# Mutating a minibinder against a Mut7-C RNAse domain-containing protein

Our target is a Mut7-C RNAse domain-containing protein from Syntrophobacteraceae.

Target sequence: MSERPSPEKRFVVDIMLGKVAKWLRILGFDARCLRVDSSAQVTRFREEGRIIVTRRRQWCGSTGVFCLTSNDPSEQLKELIAAVPIRLEELRPLRRCILCNLDLEVLPRDRVFGRVPDFVFETNECFHHCPGCGRIYWPGTHLVRMVERMRRELNWSG

Starting minibinder: MIKFYFESKRGEYIIEIEDEDELDFFSAVRIYEKPGDDNVYYFEFIFLDDDGDIYDEPVKATKK

Here is the predicted structure of the unmutated complex.
Amino acid sequence: MSERPSPEKRFVVDIMLGKVAKWLRILGFDARCLRVDSSAQVTRFREEGRIIVTRRRQWCGSTGVFCLTSNDPSEQLKELIAAVPIRLEELRPLRRCILCNLDLEVLPRDRVFGRVPDFVFETNECFHHCPGCGRIYWPGTHLVRMVERMRRELNWSG
Amino acid sequence: MIKFYFESKRGEYIIEIEDEDELDFFSAVRIYEKPGDDNVYYFEFIFLDDDGDIYDEPVKATKK
Repeated sequence: MSERPSPEKRFVVDIMLGKVAKWLRILGFDARCLRVDSSAQVTRFREEGRIIVTRRRQWCGSTGVFCLTSNDPSEQLKELIAAVPIRLEELRPLRRCILCNLDLEVLPRDRVFGRVPDFVFETNECFHHCPGCGRIYWPGTHLVRMVERMRRELNWSG
Repeated sequence: MIKFYFESKRGEYIIEIEDEDELDFFSAVRIYEKPGDDNVYYFEFIFLDDDGDIYDEPVKATKK
């Protein structure tokens, strides 16, 4: 029987925290975004092994639920990273579609030609695509910069 | 303003980007056509700004 690393963290993010959900997807995590408004849902998601993220007070104090206090999405993400915690080695940028929350598939460069603008094709070697919406992803300058900023924030240990 | 090219089986098309700085914010694209409009391709870019906001607006590529 082969040994595996710890299971990847998976999230349910309450809809008021939509930017946090998208950021988690940028970092490579499965992050469902939906209204969390019943105890049955909380129980179901916990039993699925999902980390529940919300600002609704009625769920604060429940096992497996992380309540975020800041109104600022960047601070909300930092709060979540510290509380779970999320570790640097768990990050998988370009693994998950930001919009569909589906796993991205590696797309060989020779199958990208004619499917992105020429300047994207000529300046990038690595591509992924979403099997759901068909979007082709590449490590854009801004995306790389934002992930690097996140890594710096995760390495603050004191 | 800069012009980039897109080569397709229907010919060569031009993509005009008004602001060169926008290129830094692009991270994904989907290309599609509309029925009955043979002279245009639409490019839906994912635009990711400094605040982490995500936008997608179509950019037209017109036939050269």

Every structure and outcome here is computed, so each verdict comes from a prediction rather than an experiment.

## The central strands and their flanks

We begin with A28M, which is predicted to bind worse than the starting design. The binder's Ala28, in strand 3, rests against the target's Tyr137. With methionine, no reliable bound arrangement emerges, perhaps because there is little room for a long side chain. We keep alanine.

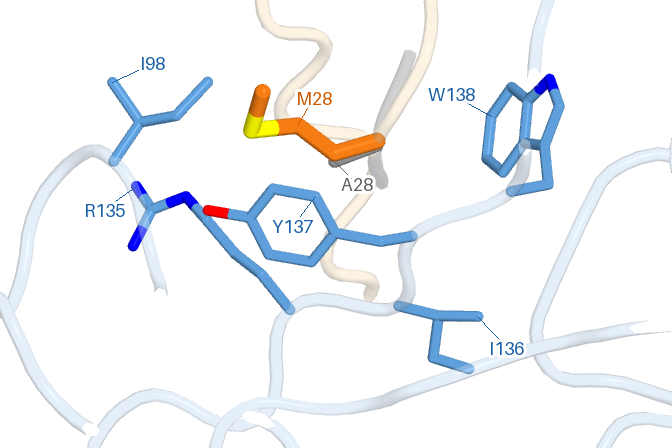
A28M beside target Arg135, Ile136, Tyr137 and Trp138, with the old side chain gray, the new one orange and target residues blue. Throughout, dashed lines are the polar contacts of just the one model drawn; the discussion ignores those that don't recur across predictions.

Next, L48V likely tightens binding, and it becomes our working design. The binder's Leu48, in strand 4, touches target Ile26 and His142 and makes a backbone hydrogen bond to His142. Valine trades these for contact with target Met146. Its compact, branched shape may sit better here, and it suits a strand.

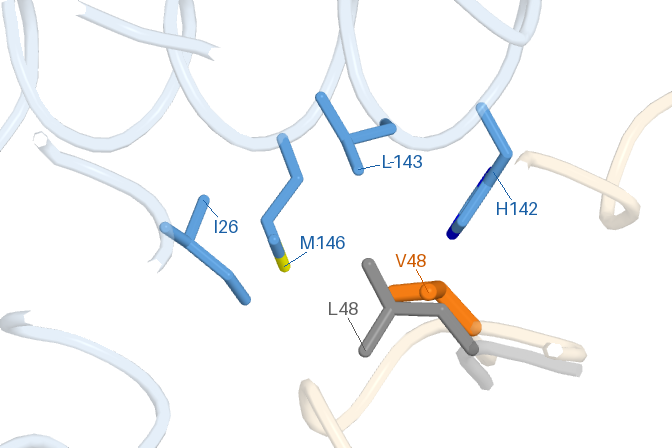
L48V with target Ile26, His142, Leu143 and Met146.

Now look at F6L, in strand 1, which is predicted to impair binding. Leucine reaches the same target residues as phenylalanine, Gly114, Arg115 and Val116, but binder Phe43 loses contact with target Pro117. A broad ring may seat this flank better, so Phe6 stays.

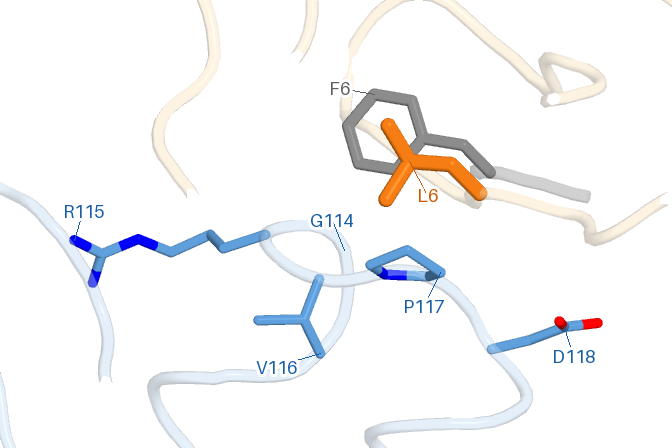
F6L with target Gly114 through Asp118.

With K9E applied, modelled binding is about the same. Neither side chain at this loop position touches the target consistently, which probably explains why reversing the charge matters so little. Binder Asp24 gains a backbone hydrogen bond to target His142, without evident benefit. We retain lysine.

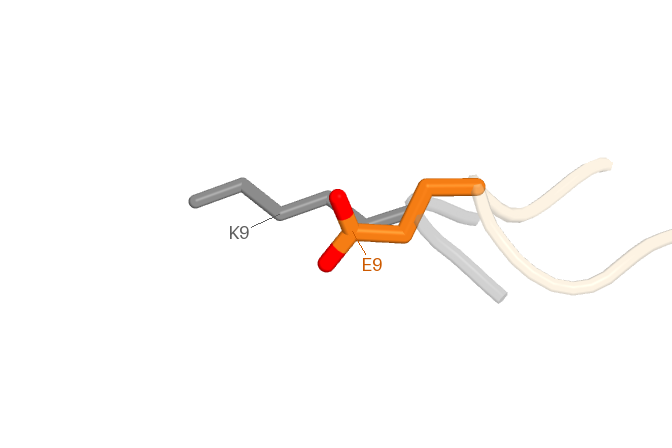
K9E, with no target residue near enough to draw.

## Around the target's Arg135

R30E, set against the working design, comes out far weaker in the prediction. The binder's Arg30, in strand 3, lies against target Arg135 despite their shared positive charge. Glutamate might seem a natural partner, yet it finds no lasting contact, and binder Phe6 and Ile15 lose some of their packing. Arginines can stack, and that may outweigh the repulsion. Arg30 remains.

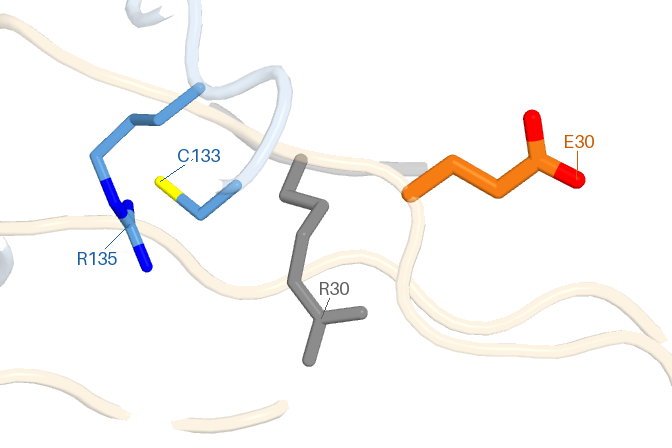
R30E with target Cys133 and Arg135.

D56E is predicted to bind better than the working design, and we carry it forward. In strand 5, the binder's Asp56 forms a salt bridge with target Arg135. Glutamate preserves the bridge and also leans on target Leu99. Its extra methylene plausibly adds nonpolar contact while keeping the charge in reach.

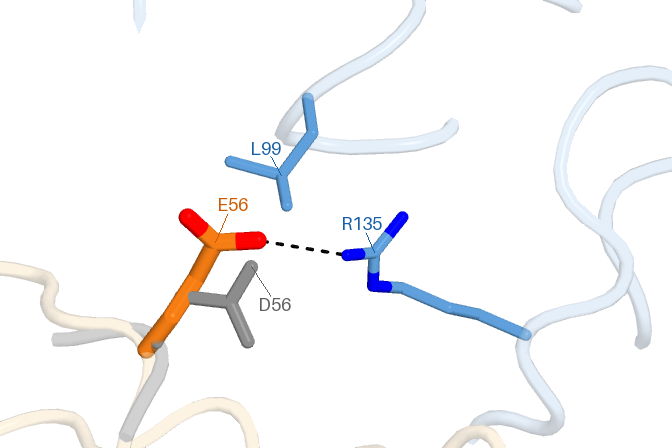
D56E with target Leu99 and Arg135.

## The two flanks of the interface

F6Q likely makes the binder much looser. Where the binder's phenylalanine covers target Gly114 through Val116, glutamine leaves us without a trustworthy model of the complex. A flexible polar amide is presumably a poor substitute for the ring, and we drop the mutation.

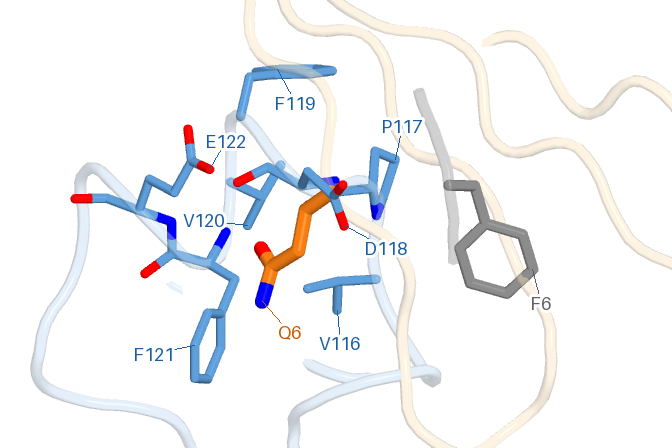
F6Q laid onto the earlier design's pose, with target Val116 through Glu122.

Consider V48A, which reduces predicted binding. The binder's Val48 rests on target Met146, whereas alanine only grazes His142, Leu143 and Met146. Binder Ile54 also loses target Lys22. Together with the leucine result, this suggests a preference for intermediate size, so valine stays.

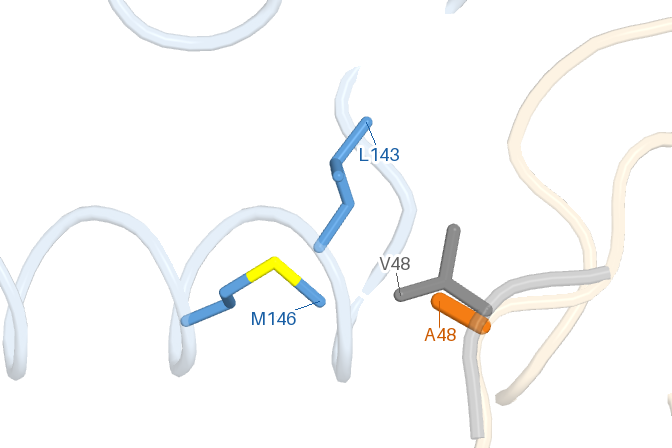
V48A with target Leu143 and Met146.

With F25H, binding is expected to be enhanced, and histidine joins the working design. Both rings, in the binder's helix, lie against target His142. What changes is elsewhere: binder Val48 now reaches His142, and binder Asp53 packs against target Lys19. A smaller, more polar ring may let the interface settle, though the direct contact doesn't explain the gain.

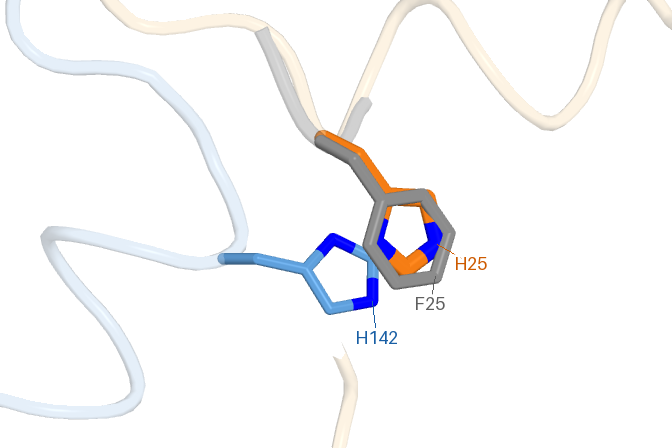
F25H with target His142.

F6R versus the working design is far weaker, by prediction, and we discard it. The binder shifts, and arginine merely brushes target Pro93 instead of covering Gly114 through Val116. Binder Phe4, Tyr5 and Ile15 lose their holds on target Phe119, Asp118 and Pro117, respectively. A positive charge near target Arg115 may compound the loss of the ring.

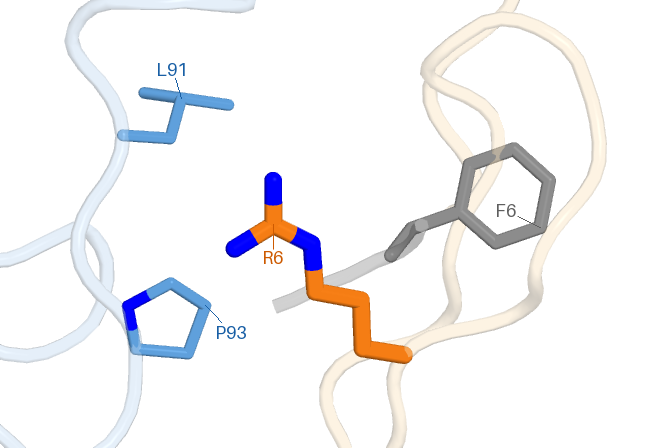
F6R with target Leu91 and Pro93, the old binder laid onto the new pose.

## Along the target's Arg115 and Trp138

I31V is predicted to bind about as well as the working design. At this strand 3 position, both side chains touch target Arg115, so isoleucine's extra carbon seems dispensable. Binder Phe26 picks up contact with target Trp138, with no clear payoff. We stay with isoleucine.

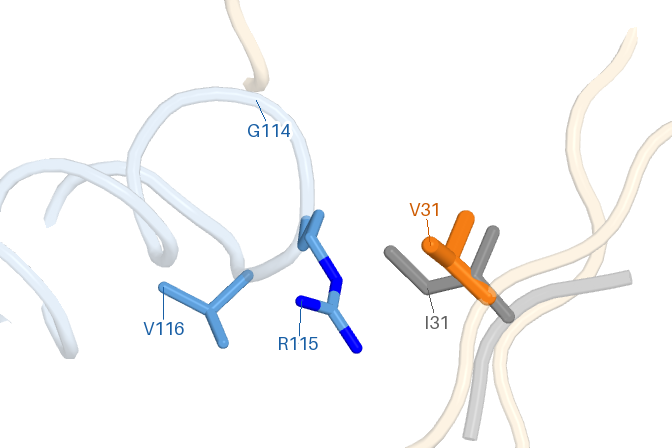
I31V with target Gly114, Arg115 and Val116.

F26I likely loosens binding. This binder loop residue keeps its backbone hydrogen bond to target Trp138, and isoleucine even adds packing there. But amid rearranged contacts, binder Asp24 loses its backbone bond to target Thr141, and binder Phe6 loses target Val116. Branching close to the backbone may disturb the loop, so we keep phenylalanine.

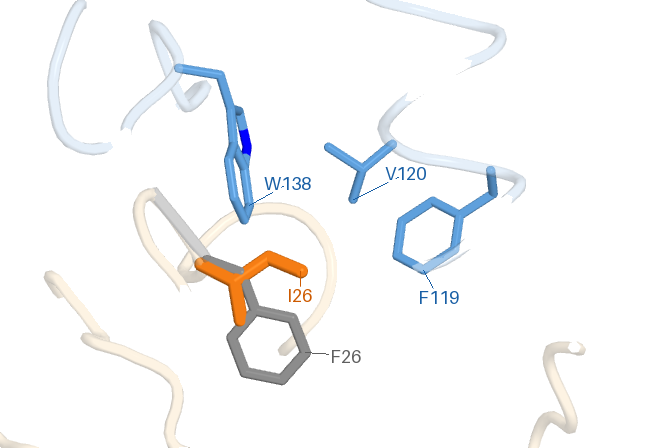
F26I with target Phe119, Val120 and Trp138.

We come back to F6L, now in the updated working design, and it again impairs predicted binding. This time the binder's leucine touches only target Gly114, giving up Arg115 and Val116. That supports the idea that the ring's breadth matters, and Phe6 stays.

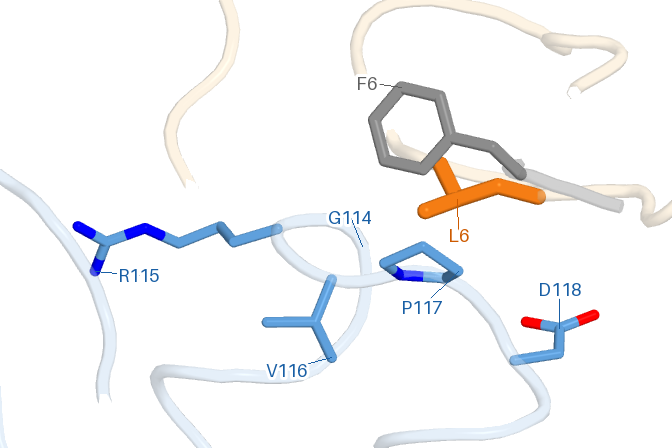
F6L in the updated design, with target Gly114 through Asp118.

With Y5Q, predicted binding is essentially maintained. The binder's Tyr5, in strand 1, bonds to target Asp118 backbone to backbone, which glutamine does too. Binder Glu7 adds a backbone hydrogen bond to Asp118. The side chain seems secondary here, and we leave tyrosine in place.

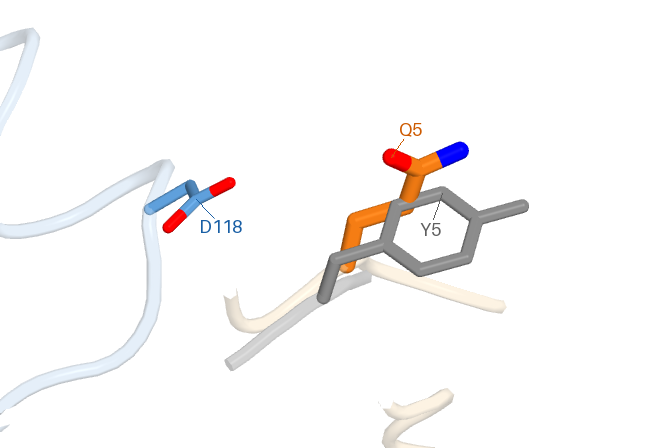
Y5Q with target Asp118.

F45V is computed to be far weaker than the working design. From strand 4, the binder's Phe45 spans target Pro117, Phe119 and Trp138, while valine makes no sustained contact. This ring-lined patch probably needs a large hydrophobic partner, so we keep Phe45.

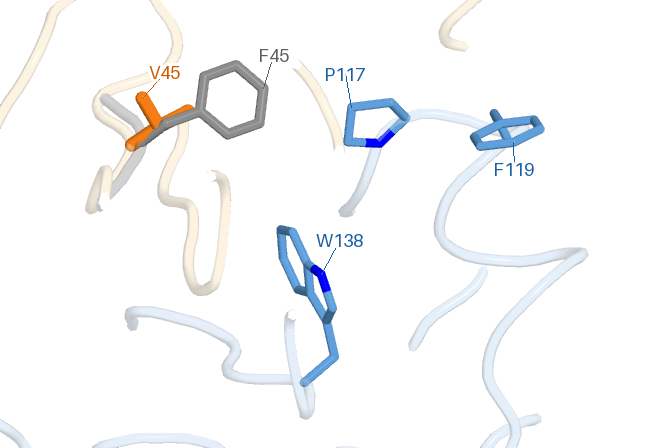
F45V with target Pro117, Phe119 and Trp138.

## Near the target's helices

D51R is predicted to bind worse than the working design. The binder's loop residue Asp51 only skims target Lys19 and Trp23, and arginine skims just Trp23. Such faint contacts explain little, although a positive charge near Lys19 could be unfavorable. Aspartate stays.

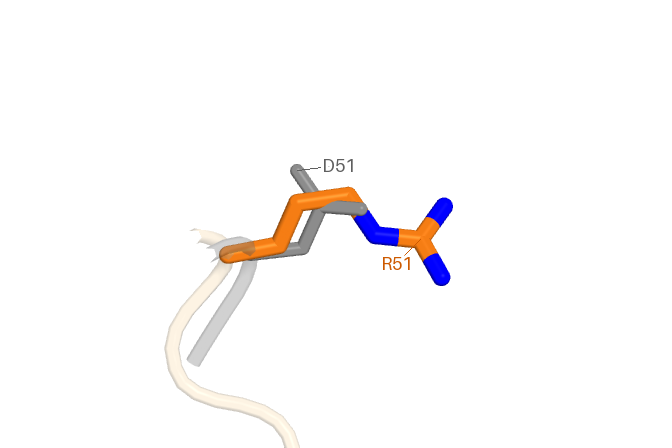
D51R, with no target residue near enough to draw.

S27E likely leaves the binder far looser. The binder's Ser27, in strand 3, pairs its backbone with target Trp138 and touches target Leu143. Glutamate loses both and lies against target His142, while binder Asp24 loses its backbone pairing with target Thr141 and His142. Despite new contacts elsewhere, a long charged side chain appears not to fit. We retain serine.

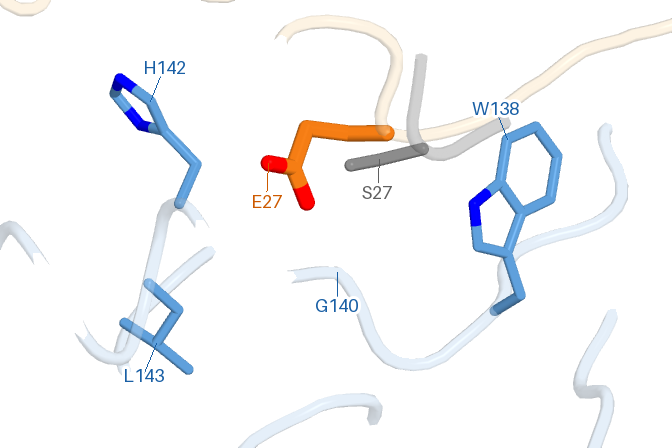
S27E with target Trp138, Gly140, His142 and Leu143.

Take D24L, which weakens predicted binding. In the binder's helix, Asp24 packs against target Thr141 and hydrogen-bonds with both Thr141 and His142. Leucine keeps the packing and the backbone pairing with His142, but loses the other bonds. Aspartate may suit the start of this target helix, where negative charge is often favorable. We keep it.

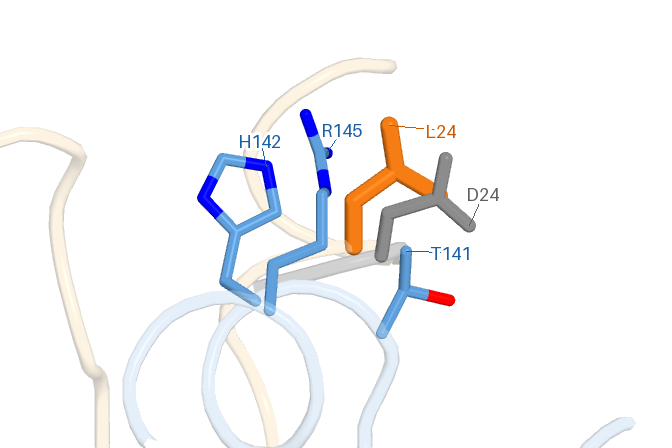
D24L with target Thr141, His142 and Arg145.

## The whole interface

Our best design carries L48V, D56E and F25H. It is predicted to bind far better than the start, with a confidently modelled interface.

Final sequence: MIKFYFESKRGEYIIEIEDEDELDHFSAVRIYEKPGDDNVYYFEFIFVDDDGDIYEEPVKATKK

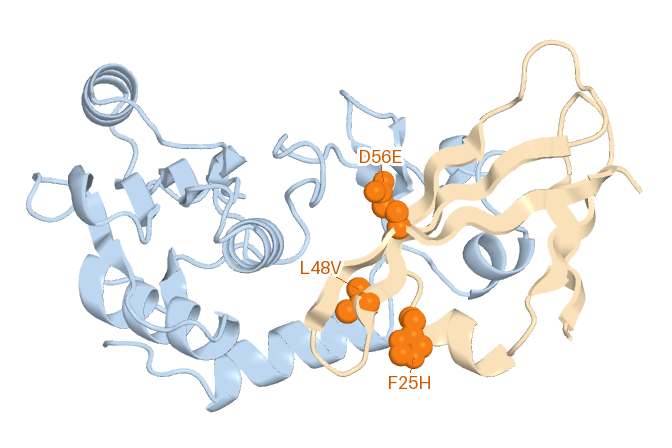
The final complex, target pale blue and binder pale orange, with side chains that differ from the start as orange spheres.

So what does this target want? The predictions favor backbone pairing of binder Ser27 and Val29 with target Trp138 and Ile136, extended by binder Asp24 at target Thr141 and His142. They favor small side chains at binder positions 27 and 28, and aromatic rings at 6 and 45, covering target Gly114 through Pro117, Phe119 and Trp138.

Near target His142 and Met146, they prefer the binder's histidine at 25 and medium-sized valine at 48, with phenylalanine kept in the loop at 26. Around target Arg135, they favor binder Arg30 for packing and Glu56 for a salt bridge that also reaches target Leu99. Binder positions 5, 9 and 31 tolerate the substitutions tried.

The predictions argue against replacing the rings at 6 and 45, crowding the central strand, making 24 hydrophobic or 51 positive, and reversing the charge at 30 simply because two arginines sit close together.